# Design review of a minibinder against HypA

The target is hydrogenase maturation factor HypA.

Target sequence: MHELTIMKNVVSICEQNAAGSRVTSVTLDVGELSGIVPGALEFCFDSCTKGTLLEGASLKIIIIEPQVRCNGCKALFGARAYHDSCPECGGFDIEILFGEELRVKELEVV

Starting binder sequence: QNIIRKRVGKSVMPEDEQEMHALFLLYMKKISKMKDEGKKMAARHAGVAALHAGDIPKMKKLIAELQ

Folding the sequences together gives this model.
């Protein structure tokens, strides 16, 4: 399962940054354009963290709504998919400013 | 009990998806410099199709063809 691989990466990154300390909280940034359903991550968190420095930690998920800019006409707009064209000028020179994130933002240790 | 907050900022996307995303961004940057809007549109559609298919070899081929 794709989400299990993501969670194994979360554990690996958090343990590296915890440097042996016990992790009490993990905060993830999840962009809407990442293709990941937050509930799937929440579903597998406890099982994936059992026996690790993250066991018993709370999981916080920040959902990031997309923001896109047309480099042709400078319009700013939201997107649901990568193949949207600019709603103002019809152009295809668009840049995703944010909304693709899938990362550990921060953690808390004791 | 001392609680220490650590900022991380590291991607947890699987490694092959990180490679695909990096290749896609490189490809999109290269085609953004194209002057021919018809060729740019066709190239964009090809790149997006390769991204959705998860086809890393195809994305690498598309980048190579721009040289």
């Amino acid at each position: 399962m794709h989400e299990l691989t993501i969670m194994k990466n979360v554990v690996s990154i958090c343990e590296q940054n915890a440097a042996g300390s016990r992790v009490t909280s993990v905060t993830l940034d999840v962009g809407e354009l990442s293709g990941i359903v937050p509930g799937a991550l929440e579903f597998c968190f406890d099982s994936c963290t059992k026996g690790t420095l993250l066991e018993g930690a709370s999981l916080k998920i920040i959902i990031i709504e997309p923001q896109v800019r047309c480099n042709g006409c400078k319009a700013l707009f939201g997107a649901r998919a990568y193949h949207d064209s600019c709603p103002e000028c019809g152009g295809f020179d668009i840049e995703i400013l944010f909304g693709e994130e899938l990362r550990v933002k921060e953690l808390e240790v004791v | 009990q001392n609680i220490i907050r650590k900022r991380v900022g590291k991607s947890v996307m699987p490694e092959d998806e990180q490679e695909m995303h990096a290749l896609f961004l490189l490809y999109m940057k290269k085609i953004s410099k194209m002057k021919d809007e018809g060729k740019k549109m066709a190239a964009r559609h090809a790149g997006v199709a390769a991204l959705h298919a998860g086809d890393i070899p195809k994305m690498k081929k598309l980048i190579a063809e721009l040289q």

All structures and binding outcomes here are computed predictions, not assay results.

## 1. Lys6Ile

Checked in silico, Lys6Ile looks like a wash. In the binder's first strand, isoleucine gives up lysine's hydrogen bond to the backbone of target Asn17 but packs against Asn17 and Val109, perhaps an even trade. Backbone pairing with target Leu107 persists, and the starting design remains the baseline.

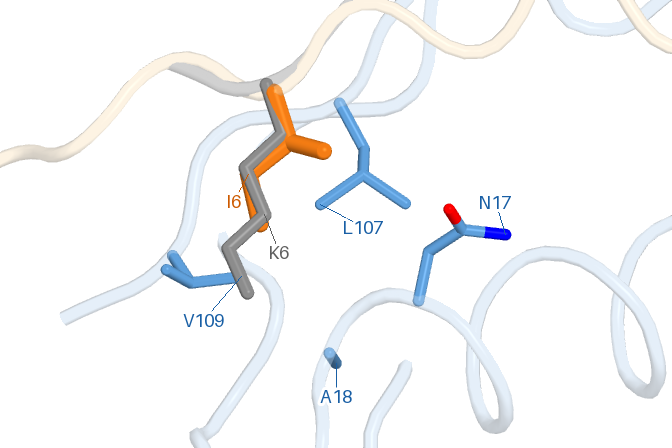
Lys6Ile, with the old side chain gray, the new one orange, and target Asn17, Ala18, Leu107 and Val109 blue. Dashes in these pictures mark polar contacts in a single prediction; the text follows the consensus of the predictions, so the two can differ.

## 2. Gly9Asp and Leu25Arg

From what the model says, Gly9Asp with Leu25Arg likely enhances binding. In the second strand, Asp9 keeps glycine's backbone bonds to target Val104 and Lys105, though it sits near the like-charged target Asp29. In the first helix, Arg25 grazes target Glu100, where leucine had no lasting contact. These contacts do not readily explain the gain. Both replacements enter the baseline.

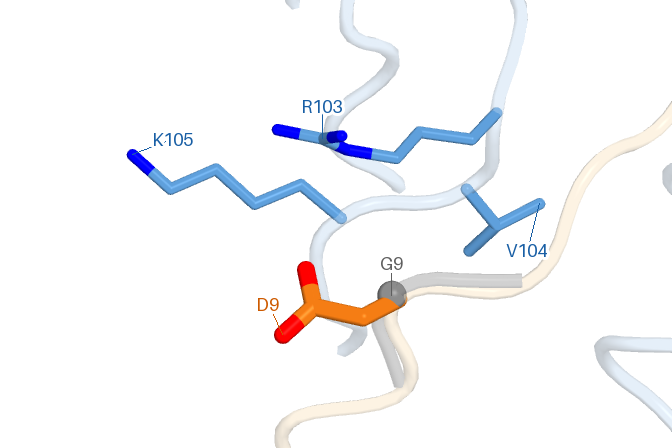
Gly9Asp beside target Arg103, Val104 and Lys105.

## 3. Arg7Glu and His52Leu

With Arg7Glu and His52Leu, predicted target engagement is comparable to the baseline. Strand position 7 goes from packing against target Lys105 to brushing Lys105 and Glu106. In the second helix, position 52 loses a marginal contact with target Tyr82. Neither replacement is kept.

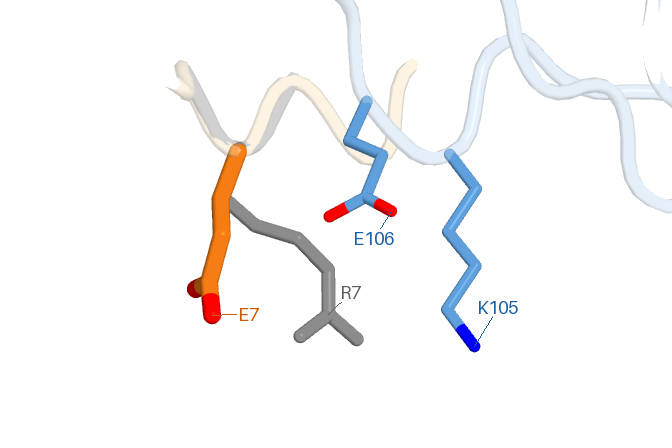
Arg7Glu near target Lys105 and Glu106.

## 4. Arg7Glu

Arg7Glu alone looks neutral in silico. Packing against target Lys105 again fades, and the opposite charges form no salt bridge. Elsewhere, the binder's helices lose contacts with target Asp84 and gain others with Tyr82, Phe92 and Asp93. Arg7 stays.

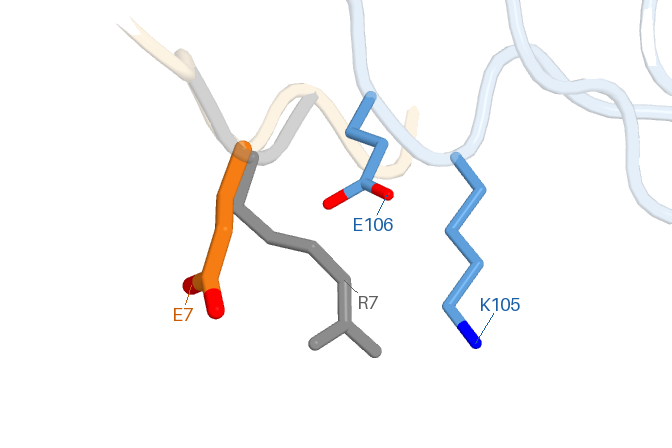
Arg7Glu with target Lys105 and Glu106.

## 5. Ile3Lys and Val12Ala

The model suggests that Ile3Lys with Val12Ala has little effect on binding. Near the binder's N-terminus, Lys3 adds a salt bridge to target Glu108. In the loop after the second strand, Ala12 keeps its backbone bonds but loses valine's packing against target Ile6, Asn9, Val10 and Leu102. The changes may cancel, or both may be minor. Neither is retained.

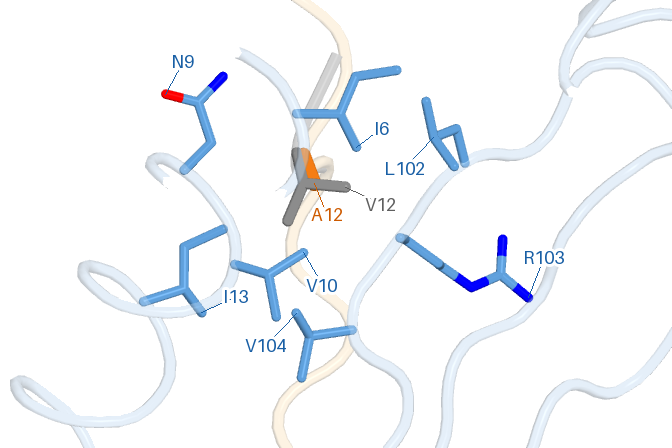
Val12Ala among target Ile6, Asn9, Val10 and Leu102.

## 6. Arg44Ile

Arg44Ile leaves computed engagement about level with the baseline. On the second helix, arginine hydrogen-bonds to the backbone of target His83 and lies against Asp84, whereas isoleucine packs against target Phe92. Nonpolar contact may compensate for the lost polar one. The baseline is unchanged.

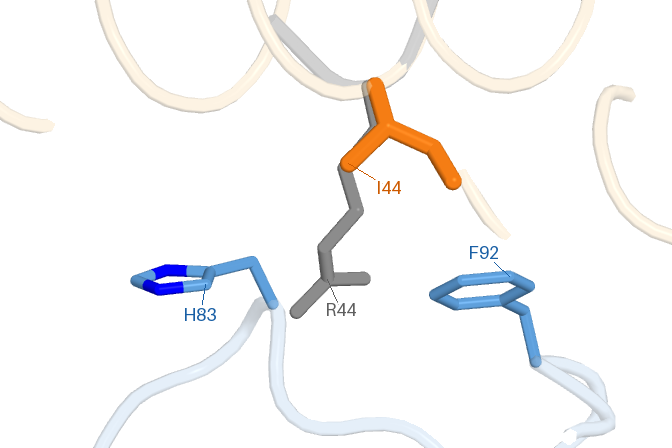
Arg44Ile near target His83 and Phe92, with the old binder overlaid on the new pose.

## 7. Ile4Lys and Val8Ile

In silico, Ile4Lys with Val8Ile looks like a draw. Lys4 loses packing against target Val109 but keeps the backbone bond to it. The slightly larger Ile8, between the binder's strands, meets the same target residues as valine. Preserved backbone pairing may explain the tolerance, and the variant is set aside.

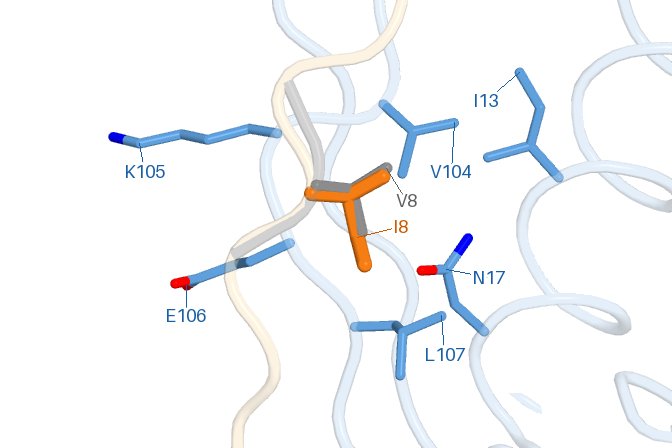
Val8Ile among target Asn17, Val104, Glu106 and Leu107.

## 8. Ser32Asp

According to the model, Ser32Asp likely strengthens binding. Serine, on the first helix, only skims target Asp93, while aspartate hydrogen-bonds to the backbone of target Phe92 and packs against both residues. Binder His21 and Phe24 also gain contacts with target Tyr82 and His83, respectively. This closer fit seems to outweigh the like charge of Asp93 and lost contacts with target Asp84. Asp32 joins the baseline.

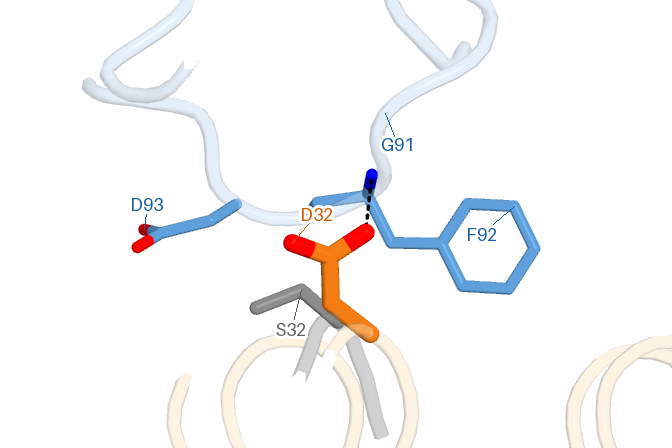
Ser32Asp beside target Gly91, Phe92 and Asp93, with the old binder overlaid on the new pose.

## 9. Asp32His and Arg44Tyr

With Asp32His and Arg44Tyr, predicted engagement falls far below the baseline. His32 hydrogen-bonds to target Asp93 but loses aspartate's hold on Phe92. Tyr44 keeps arginine's contacts with target His83 and Phe92 and adds a bond to the Tyr82 backbone, while binder His21 and Arg25 lose bonds to Tyr82. The first helix may be less well seated, though neither replacement can be blamed alone. Both are dropped.

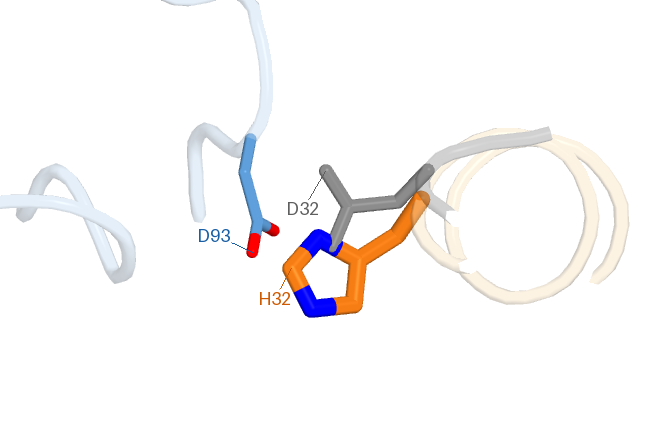
Asp32His beside target Asp93, with the old binder overlaid on the new pose.

## 10. Val12Ile and Arg44Tyr

Checked in silico, Val12Ile with Arg44Tyr looks like an upgrade. Isoleucine's extra carbon extends the loop's packing to target Leu28 and Arg103. Tyr44, like arginine, bonds to the backbone of target His83 and rests against Phe92, a plausible partner for an aromatic ring. Both are carried forward. Since Tyr44 is tolerated here, His32 is the likelier cause of the previous variant's drop.

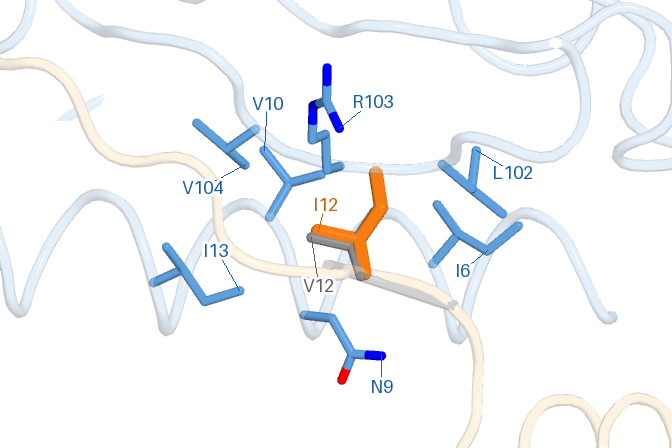
Val12Ile among target Ile6, Val10, Leu102 and Arg103.

## 11. Glu17Gln

From what the model says, Glu17Gln likely makes no real difference to binding. Early in the first helix, a hydrogen bond to target His2 gives way to one with the backbone of target Ser34. The polar contacts appear roughly equivalent, and Glu17 stays.

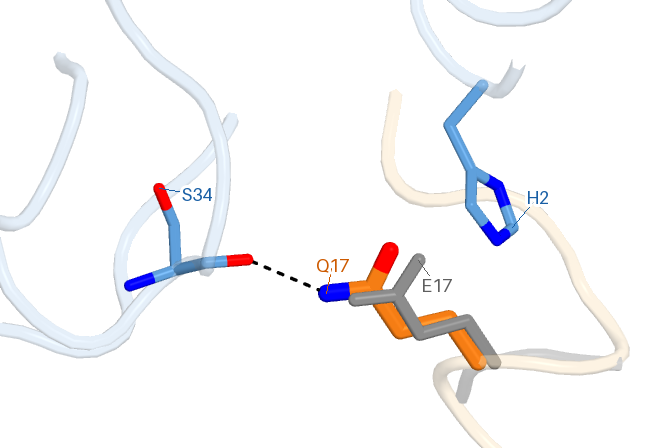
Glu17Gln with target His2 and Ser34.

## 12. His21Arg

His21Arg improves predicted engagement relative to the baseline. This first-helix position keeps its contacts with target Tyr82, and now also bonds to the backbones of target Leu33 and Ser34 and forms a salt bridge with Glu100. Arginine's reach, charge and multiple hydrogen-bond donors probably suit this cluster of acceptors. Arg21 is adopted.

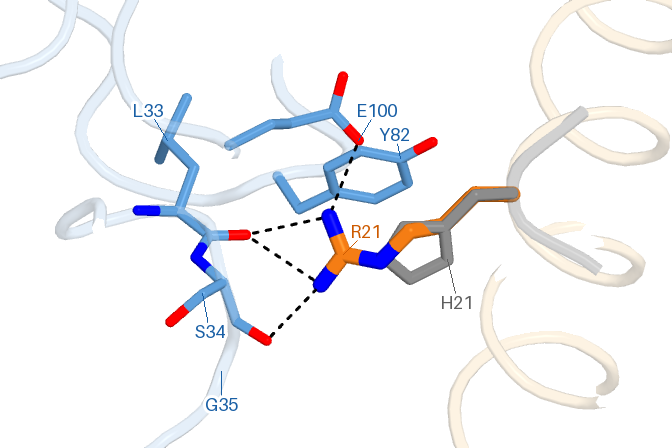
His21Arg among target Leu33, Ser34, Tyr82 and Glu100.

## 13. Arg25Leu

In silico, the reversion Arg25Leu looks like a downgrade. In the current baseline, Arg25 hydrogen-bonds to both the backbone and side chain of target Tyr82 and packs against Tyr82 and Ile94. Leucine keeps only the Ile94 contact, and binder Arg21 also loses its bond to Tyr82. Nonpolar packing alone seems insufficient, so Arg25 stays.

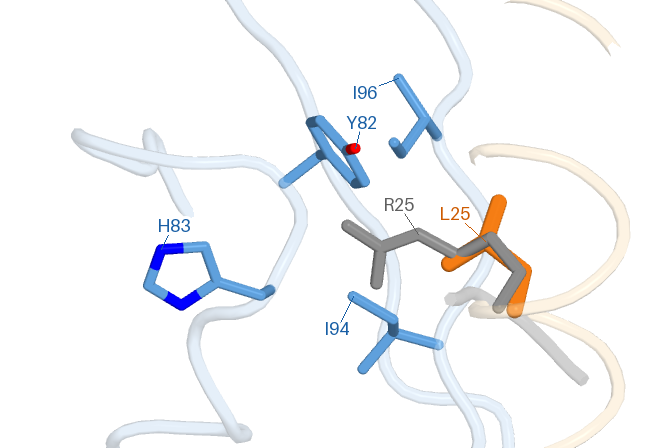
Arg25Leu near target Tyr82, His83, Ile94 and Ile96.

## 14. Ile12Val

The model indicates that Ile12Val likely leaves binding much the same. Valine loses contact with target Leu28 and Arg103 but retains the other packing and both backbone bonds. This hints that Tyr44 contributes to the gain in variant 10, although the baseline has since acquired Arg21. Ile12 remains.

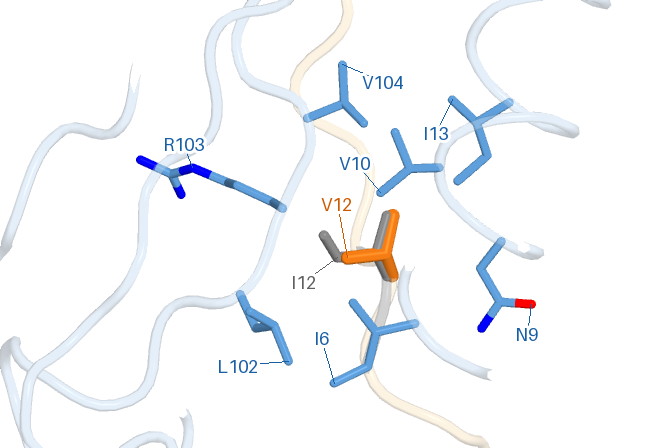
Ile12Val among target Ile6, Val10, Leu102 and Arg103.

## 15. Ile4Leu and Arg25Val

With Ile4Leu and Arg25Val, computed engagement is reduced relative to the baseline. Leu4 reproduces isoleucine's contacts with target Val109, whereas the short Val25 loses both target Tyr82 and Ile94, making it the likelier cause. A new salt bridge from binder Lys29 to target Asp93 apparently cannot compensate. Neither replacement is kept.

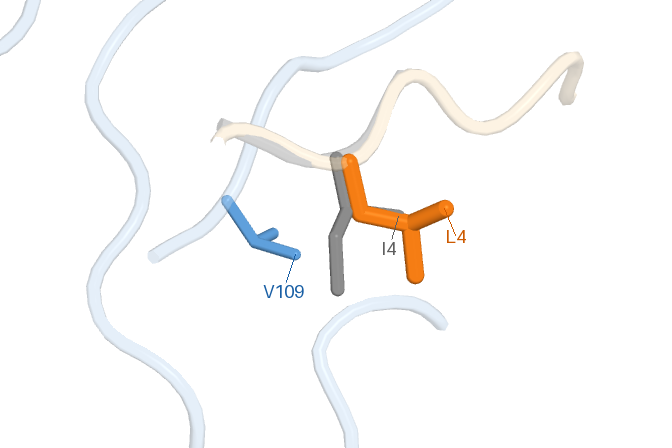
Ile4Leu beside target Val109.

## 16. Asp16Ala and Arg25Glu

Checked in silico, Asp16Ala with Arg25Glu looks like a step down. Ala16, in the first helix, sheds only a faint contact with target His2. Glu25 loses the bonds to target Tyr82 and scarcely reaches Ile94, while binder Arg21 and Phe24 also lose Tyr82 contacts. Like leucine and valine, charged glutamate lacks side-chain donors, which may explain all three declines. The baseline stands.

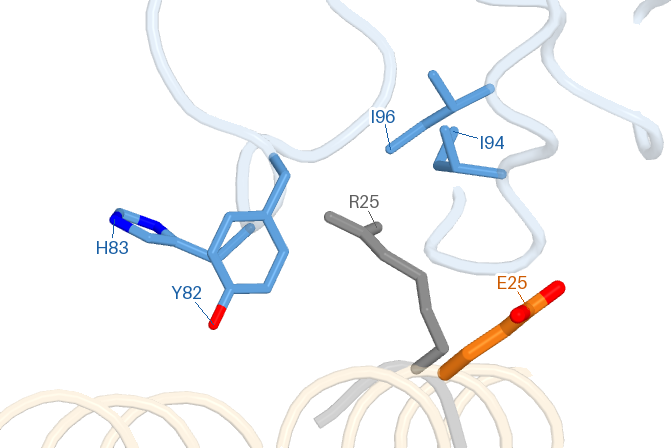
Arg25Glu near target Tyr82, His83, Ile94 and Ile96.

## 17. Val8Thr

By the model's account, Val8Thr likely has little effect on binding. Threonine gives up packing against target Val104, Glu106 and Leu107, but its hydroxyl bonds to the Val104 backbone, possibly offsetting the loss. Val8 is retained.

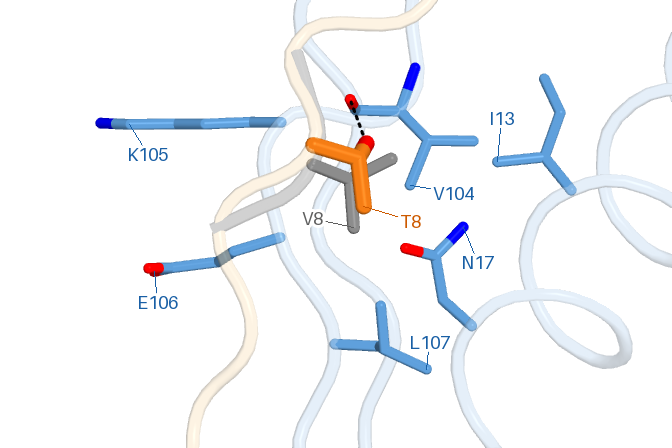
Val8Thr among target Asn17, Val104, Glu106 and Leu107.

## 18. Leu51Phe

Predicted engagement with Leu51Phe is comparable to the baseline. Both side chains pack against target Tyr82 from the second helix, and the larger ring finds no additional partner. Leu51 stays.

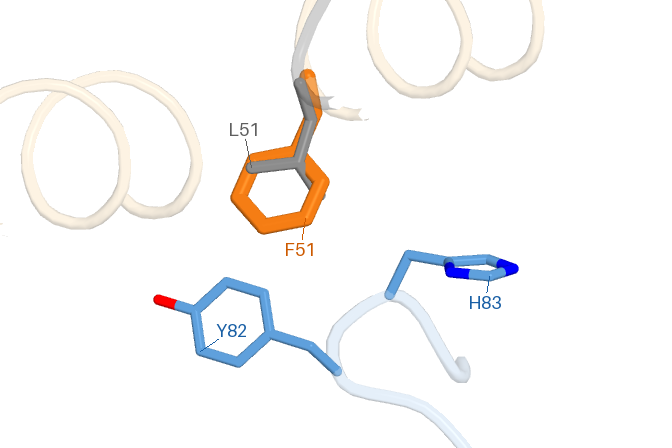
Leu51Phe beside target Tyr82 and His83.

## 19. Arg7Ile

Arg7Ile looks like a wash in silico. Arginine's packing against target Lys105 becomes a glancing contact with Lys105 and Glu106, as with glutamate, suggesting that this side chain contributes little. The replacement is not kept.

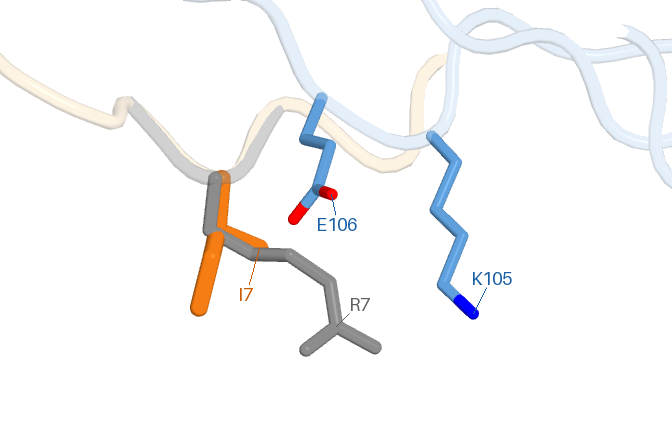
Arg7Ile near target Lys105 and Glu106.

## The best design and what HypA asks of a binder

The best design carries Gly9Asp, Val12Ile, His21Arg, Leu25Arg, Ser32Asp and Arg44Tyr. It is predicted to be a far better binder than the start, with a confidently modelled interface.

Final binder sequence: QNIIRKRVDKSIMPEDEQEMRALFRLYMKKIDKMKDEGKKMAAYHAGVAALHAGDIPKMKKLIAELQ

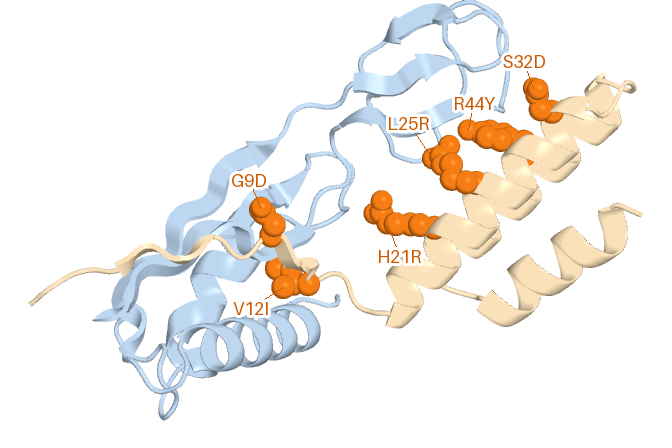
The final complex, with the target pale blue, the binder pale orange and side chains that differ from the start as orange spheres.

The predictions favor keeping the backbone pairing between binder residues 4 to 12 and the target strand from Leu102 to Val109. Side chains along this stretch are fairly tolerant, with valine or isoleucine both fitting position 12, and the replacements tried at 3, 4, 6, 7 and 8 bring no predicted gain.

The clearest preferences lie on the binder's first helix. The predictions favor arginine at 21, reaching target Leu33, Ser34 and Glu100; arginine at 25, bonding to target Tyr82; and aspartate at 32, against target Phe92. Tyrosine at binder position 44 also fits against Phe92, though its benefit, like that of binder Asp9, is never isolated. A nearby like charge is not enough reason to reject a replacement. The choices to avoid, on these predictions, are leucine and probably valine or glutamate at 25, and histidine at 32, at least alongside Tyr44.